# Varying a minibinder against phosphohistidine phosphatase

The target was phosphohistidine phosphatase from Propionibacteriaceae.

Target sequence: MRRLVLMRHAKTESHNLDGDHSRHLTKGGIQDAQDAGVALRALGIDSALVSTATRTRETFTHLGLDVAPHFLDDLYFGGTDTAARLIAATPDTTQALLVVGHAPTIPDLAATLLFASDPSEADGVGGWFPTSAYSTFTFDGSWKDLFGDSPLGYEGTVRRH

Starting binder sequence: MFTRAKIRFLIGRLERLVELYAAQEAEGVIFSPEQLRGVVEDLLRLIREDPELAREFAASYRMFQAADARRSQ

Modelled complex:
Amino acid sequence: MRRLVLMRHAKTESHNLDGDHSRHLTKGGIQDAQDAGVALRALGIDSALVSTATRTRETFTHLGLDVAPHFLDDLYFGGTDTAARLIAATPDTTQALLVVGHAPTIPDLAATLLFASDPSEADGVGGWFPTSAYSTFTFDGSWKDLFGDSPLGYEGTVRRH
Amino acid sequence: MFTRAKIRFLIGRLERLVELYAAQEAEGVIFSPEQLRGVVEDLLRLIREDPELAREFAASYRMFQAADARRSQ
Repeated sequence: MRRLVLMRHAKTESHNLDGDHSRHLTKGGIQDAQDAGVALRALGIDSALVSTATRTRETFTHLGLDVAPHFLDDLYFGGTDTAARLIAATPDTTQALLVVGHAPTIPDLAATLLFASDPSEADGVGGWFPTSAYSTFTFDGSWKDLFGDSPLGYEGTVRRH
Repeated sequence: MFTRAKIRFLIGRLERLVELYAAQEAEGVIFSPEQLRGVVEDLLRLIREDPELAREFAASYRMFQAADARRSQ
């Protein structure tokens, strides 16, 4: 059984003189990331894909997980297809993958995984995915087949609001 | 990678974001123009070989292009 965790970065300042990519987490965002990290330790995460934006890097840092992240510009500049391809390319030796990214891509991916089996829940997840929220999925197949119509387990979405 | 039904679902979600972007409502757009452009381009890649899906997104794509051009001036 494999696990996917899709996480939106924590609460972030409104502006940064060096541009959107450089915006930092707020103090509340740091606390939310630390709280999420406590819960995520139980999931056995052994690989992480993290957008290169400062806010996603800081979110991952404050999760406090014992795993080295892969920082990817494509999780900042790309969209849903790009993110899905990155996830699908994960080696099958990975048992639990964390992805730390942005709206709308992260909630859209979570919604697409729910769409066929629970359209109402897919709309709920897609429409309400605040900062620091994460959705957890389980499956028995290969990462390359994840975004097909194979059965998934949905373990829920944790929100800090 | 995605089924046709899932792509149509994604089109609907993005249409709403493009409408907010075109209206220049900063509070309704939680990401930079660079990120929205990336999301739009990814969706175009998914529908490139499907004339029906391309037609479904065409109006929203034109709205995005016009709004993006205005913000770049």

All structures here were generated by a model, and the effects on binding were predicted from them rather than measured.

Design 1. F31L, in a binder loop, made no appreciable difference to the prediction. The smaller leucine rested against the target's Pro104 as phenylalanine had, suggesting that this contact did not require an aromatic ring. The starting sequence remained the best design so far.

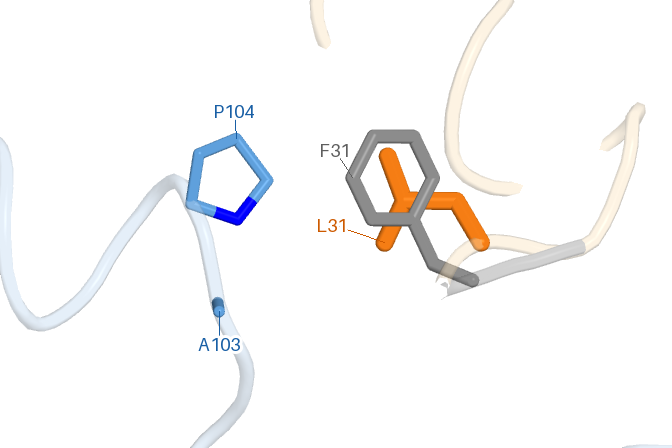
F31L near Ala103 and Pro104, with the old side chain gray, the new one orange and target residues blue. Each close-up shows one of several predicted models, with close polar atoms joined by dashes; the text counts only contacts that most of the models share.

Design 2. F31W/E34M came out level with the best design so far in the prediction. Tryptophan reached the target's Ala103 as well as Pro104. In the binder's second helix, Glu34 had only grazed target Tyr76 and Phe77, and methionine only grazed Tyr76. Neither mutation was kept.

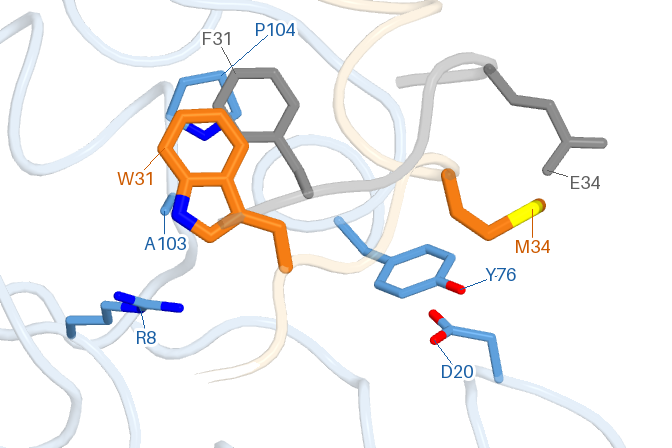
F31W/E34M near target Tyr76, Ala103 and Pro104, with the old binder overlaid on the new pose.

Design 3. A5Q, in the binder's first helix, was computed to be neutral. Alanine and glutamine both lay against the target's Phe115, and the longer polar side chain found no additional partner. Alanine stayed.

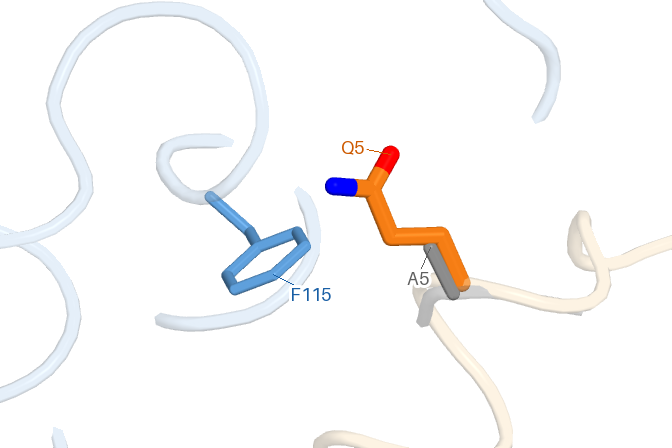
A5Q beside the target's Phe115.

Design 4. L10G/R13T, both in the first helix, came out far behind in the prediction. The binder's Leu10 had nestled against target Thr80, Asp108 and Thr112, while its Arg13 had made a salt bridge to Asp108 and a hydrogen bond to the Gly126 backbone. The model could not place the variant reliably. Glycine removes a packing side chain and tends to loosen helices, a plausible cause, although the two mutations were not separated.

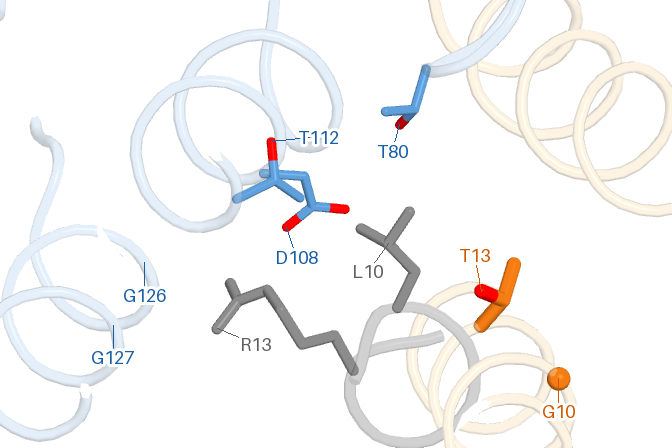
L10G/R13T overlaid on the earlier pose, near target Thr80, Asp108, Thr112 and Gly126.

Design 5. R13E left the binder about as likely to bind, by the model. Arginine's bonds to target Asp108 and Gly126 disappeared, and the glutamate sat near the like charges of Asp108 and Asp123. Those contacts did not explain why the reversal was tolerated, but the salt bridge appeared dispensable. Arginine was retained.

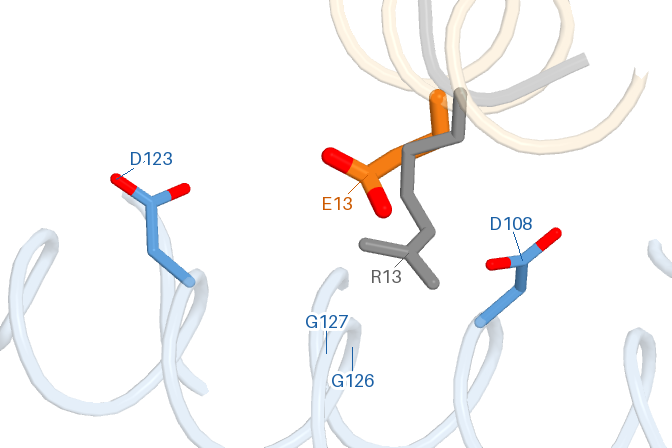
R13E with target Asp108, Asp123 and Gly126.

Design 6. M1Q, at the binder's amino terminus, had little computed effect and was not adopted. Methionine had touched target Ala84, Arg85, Ala88 and Phe147, whereas glutamine merely brushed Phe147 and Gly148. The binder's Lys6 also lost its hydrogen bond to the Phe147 backbone. Chain ends are often mobile, which may be why these losses mattered little.

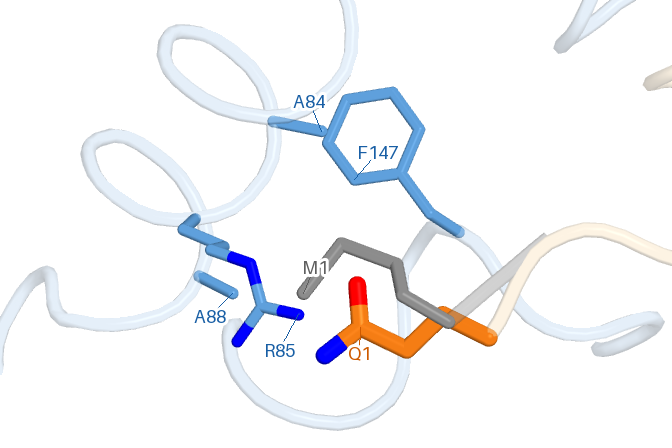
M1Q with target Ala84, Arg85, Ala88 and Phe147.

Design 7. F9S/L10H, in the first helix, was computed to be unfavorable. The binder's Phe9 had covered target Ala111, Thr112 and Phe115, but serine reached only Phe115. His10 kept leucine's contacts with target Thr80 and Asp108 and hydrogen-bonded to the latter, but lost Thr112. The binder's Arg13 shifted partners too. Reduced hydrophobic cover over this target helix probably contributed, though neither mutation could be blamed alone.

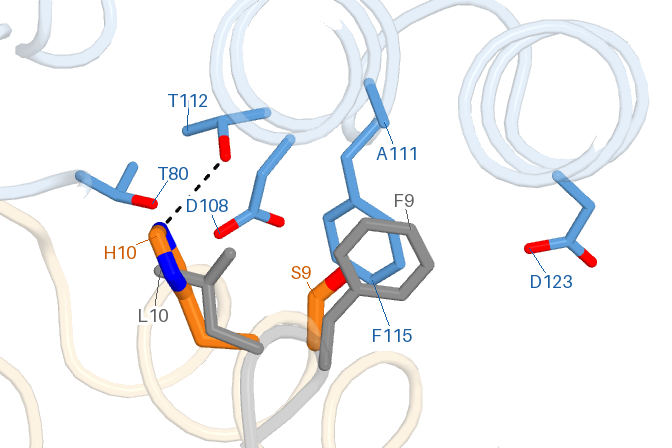
F9S/L10H with target Thr80, Asp108, Ala111, Thr112 and Phe115.

Design 8. With A5F, the binder was less likely to bind, by the model. The new ring met target Phe115, as alanine had, while the binder's Leu10 lost contact with target Thr112. Since flexible glutamine had been tolerated here, the rigid bulk of phenylalanine may have disturbed the seating of the helix.

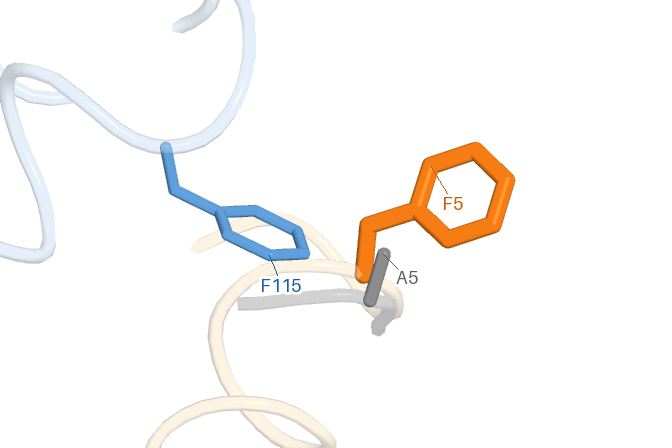
A5F beside the target's Phe115.

Design 9. R13P/D42L fell far behind in the prediction, and no dependable bound arrangement emerged. In the second helix, the binder's Asp42 had hydrogen-bonded to the target backbone from Gly79 through Thr82 and to the Thr82 side chain. A carboxylate suits the exposed backbone amides at the start of a helix, and leucine cannot replace those bonds. Arg13 had been replaceable by glutamate, but proline could distort the binder's first helix, so either mutation might have been responsible.

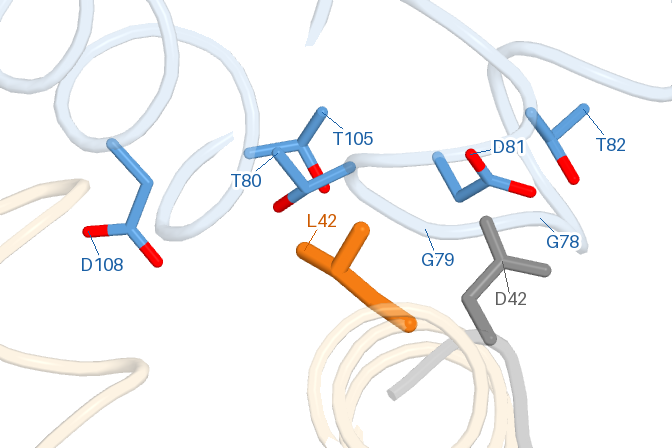
D42L overlaid on the earlier pose, near target Gly79, Thr80, Asp81 and Thr82.

Design 10. F9Y came out ahead in the prediction and became the best design so far. Tyrosine preserved the ring's contacts with target Ala111 and Phe115, gave up Thr112, and added a hydrogen bond to Asp123. Its hydroxyl seemed to suit a hydrophobic patch with an acidic residue at the edge.

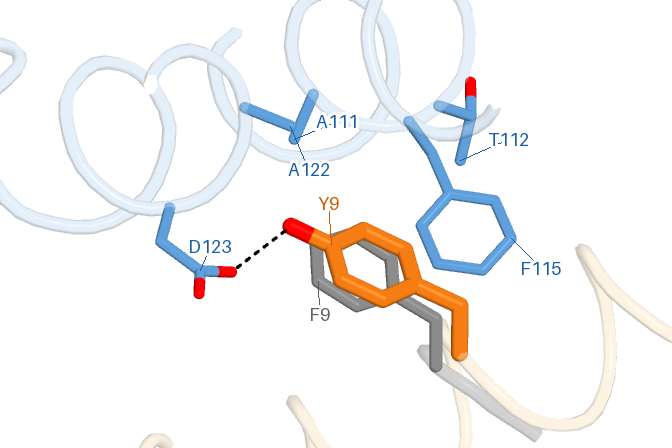
F9Y with target Ala111, Thr112, Phe115 and Asp123.

Design 11. M1Q, now on the binder carrying Tyr9, was again computed to be neutral. Glutamine touched target Phe147 and hydrogen-bonded to the Lys144 backbone, but gave up methionine's contacts with Ala84, Arg85 and Ala88. The exchange brought no evident advantage, so methionine stayed.

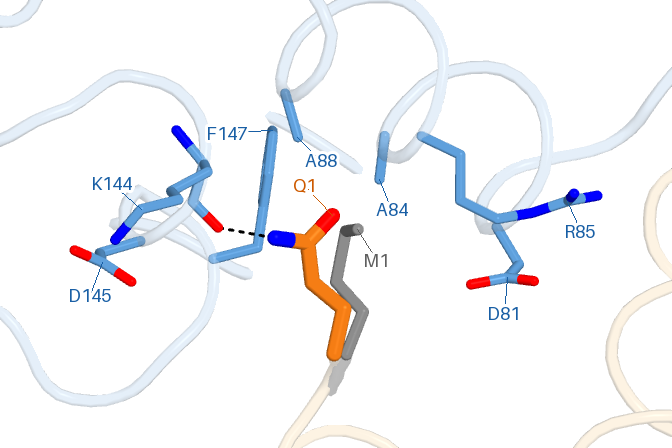
M1Q with target Ala84, Arg85, Ala88, Lys144 and Phe147.

Design 12. F31R made the binder far less likely to bind, by the model. Phenylalanine had rested on target Ala103 and Pro104, and the arginine variant could not be positioned with confidence. The target's Arg8 and Arg23 lay nearby, so repulsion between positive charges was a reasonable inference, consistent with the tolerance for uncharged leucine and tryptophan.

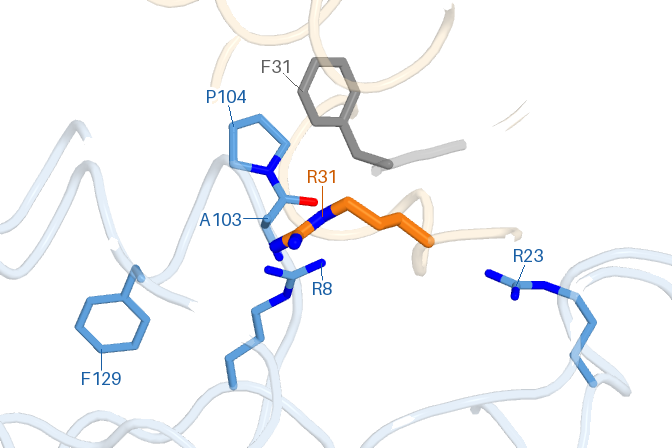
F31R overlaid on the earlier pose, near target Arg8, Arg23, Ala103 and Pro104.

Design 13. F2N, in the binder's opening loop, was computed to be strongly unfavorable. Phenylalanine had fitted among target Thr80, Asp81, Ala84, Thr112 and Phe147, while asparagine held no lasting contact. The binder's Met1 also moved away from its former partners toward Thr112. The large hydrophobic ring apparently anchored this end of the binder.

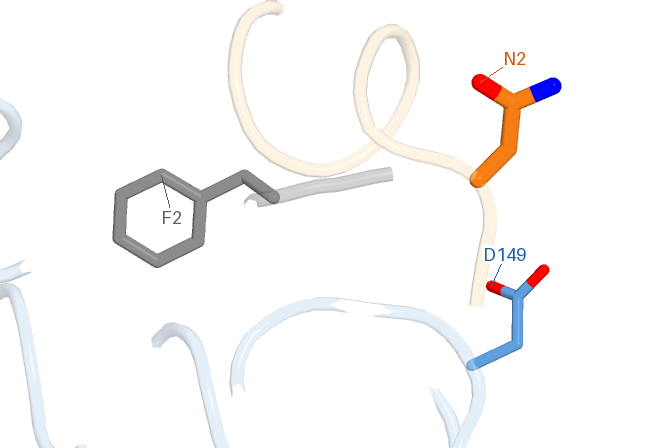
F2N with target Asp149, the old binder overlaid on the new pose.

Design 14. L46I, in the second helix, left the prediction essentially unchanged. Both isomers leaned on the target's Asp81, and neither could pair with its charge. The mutation was not carried forward.

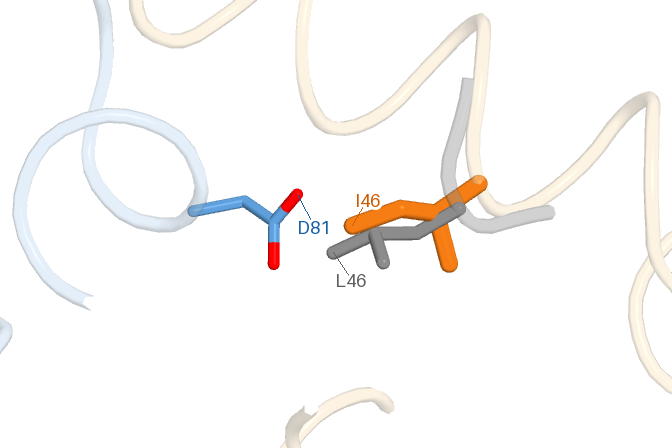
L46I beside the target's Asp81.

Design 15. F31D was computed to be favorable and joined F9Y in the best design so far. Where phenylalanine had simply touched target Ala103 and Pro104, aspartate formed a salt bridge with Arg8, hydrogen-bonded to His9 and the Ala103 backbone, and lay against His102. Its own backbone bonded to target Arg23 and Arg55. The binder's Gln35 also gained bonds to the target backbone at Gly78 and Thr105, although some neighboring hydrogen bonds were lost. A small anion seemed well matched to this pocket of arginines and histidines, which also fitted the result for F31R.

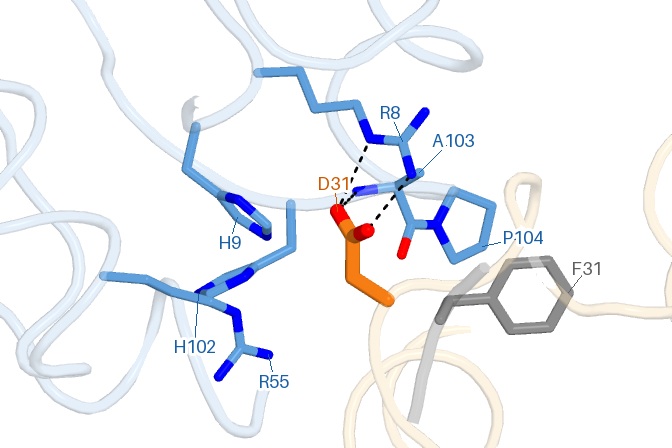
F31D with target Arg8, His9, Arg55, His102, Ala103 and Pro104.

Design 16. F2V/Q35L came out behind in the prediction. Valine only skimmed target Asp81 and Phe147, where the ring had packed more extensively. In the second helix, leucine touched target Tyr76 and His102 but could not reproduce glutamine's hydrogen bonds to Tyr76, Gly78 and Thr105. Both losses could have contributed, though only position 2 had shown sensitivity on its own.

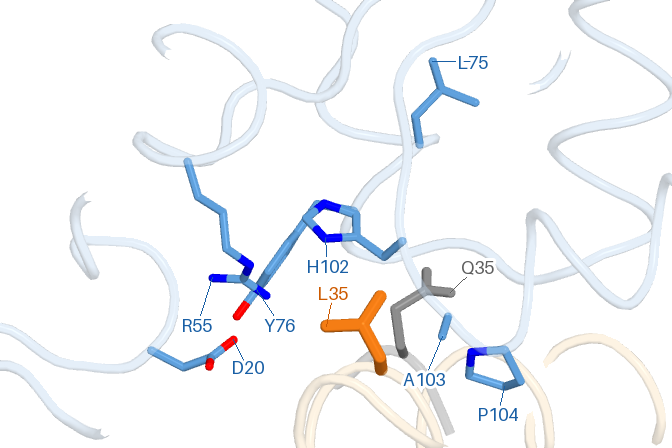
Q35L with target Tyr76, His102, Ala103 and Pro104.

Design 17. With L46K/R71L, the binder was more likely to bind, by the model, and both mutations were carried forward. Lysine kept leucine's contact with target Asp81 and added a salt bridge to it, despite the nearby positive charge of Arg85. Position 71, in the binder's third helix, made no persistent target contact before or after. Elsewhere, the binder's Thr3 gained packing against target Gly148, and its Lys6 against Thr112 and Phe147, while losing a hydrogen bond to the latter. The salt bridge was the most direct explanation, but L46K was not tested alone.

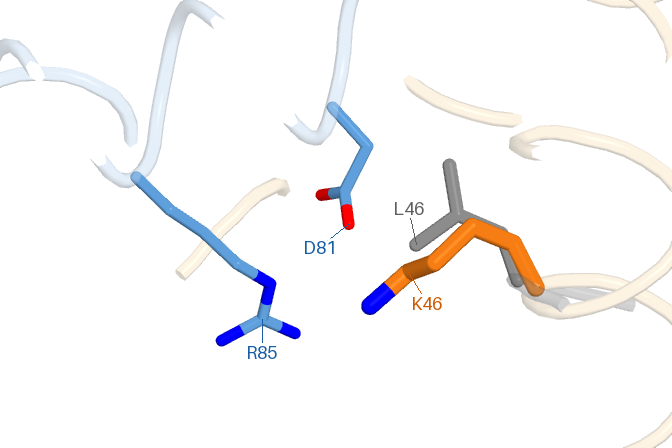
L46K with target Asp81 and Arg85.

Design 18. Y9E/S32F landed far behind the best design so far in the prediction, leaving no trustworthy pose to inspect. Glutamate removed the ring that had covered target Ala111 and Phe115 and may have been repelled by Asp123. The binder's loop residue Ser32 had only lightly touched target Asp20, Arg55 and Tyr76, where phenylalanine might have been too bulky. Their separate effects remained unknown.

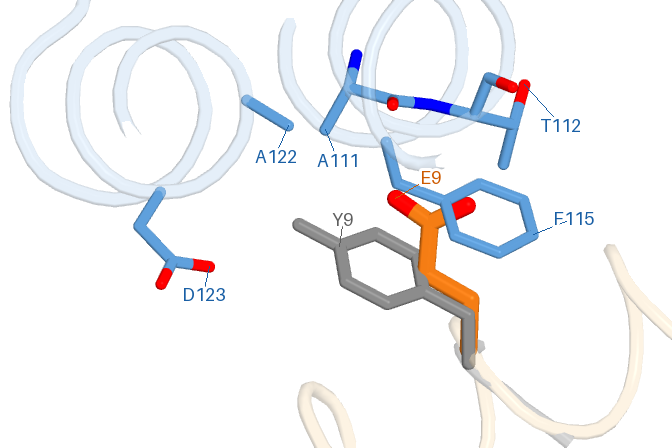
Y9E overlaid on the earlier pose, near target Ala111, Phe115 and Asp123.

Design 19. Y9F came out about even in the prediction, so tyrosine stayed. Phenylalanine lost the hydrogen bond to target Asp123 but regained Thr112, and the binder's Lys6 recovered its bond to the target's Phe147 backbone. Read alongside design 10, this suggested that the hydroxyl's value depended on the rest of the binder.

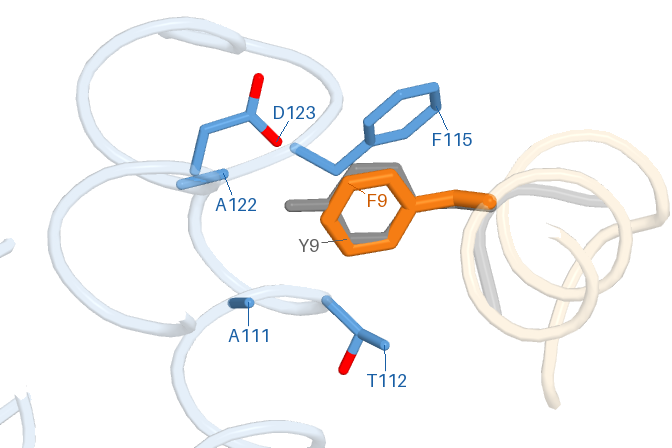
Y9F with target Ala111, Thr112, Phe115 and Asp123.

The best overall was design 17, carrying F9Y/F31D/L46K/R71L. It came out far ahead of the start in the prediction, with a confidently modelled interface.

Final binder sequence: MFTRAKIRYLIGRLERLVELYAAQEAEGVIDSPEQLRGVVEDLLRKIREDPELAREFAASYRMFQAADARLSQ

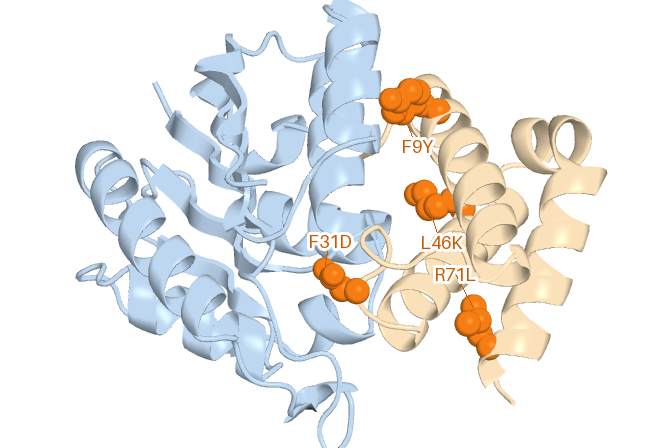
The final complex, with the target pale blue, the binder pale orange and side chains that differ from the start as orange spheres.

Against this target, the predictions favor aromatic anchors combined with well-placed charges. Binder position 2 suits phenylalanine, set against target Ala84 and Phe147, and position 9 suits tyrosine or phenylalanine over target Ala111 and Phe115. Position 31 does best with aspartate, facing the target's Arg8, His9 and His102. With less certainty, because the evidence came from paired mutations, the predictions also favor hydrophobic Leu10, hydrogen-bonding Gln35 and Asp42, and a lysine at binder position 46 beside target Asp81.

The predictions allow some latitude at binder positions 1, 13 and 34. They argue against a small polar residue at 2, a bulky ring at 5 and a positive charge at 31. The paired mutations further suggest avoiding the loss of the ring at 9, and keeping glycine at 10 and proline at 13 out of the first helix.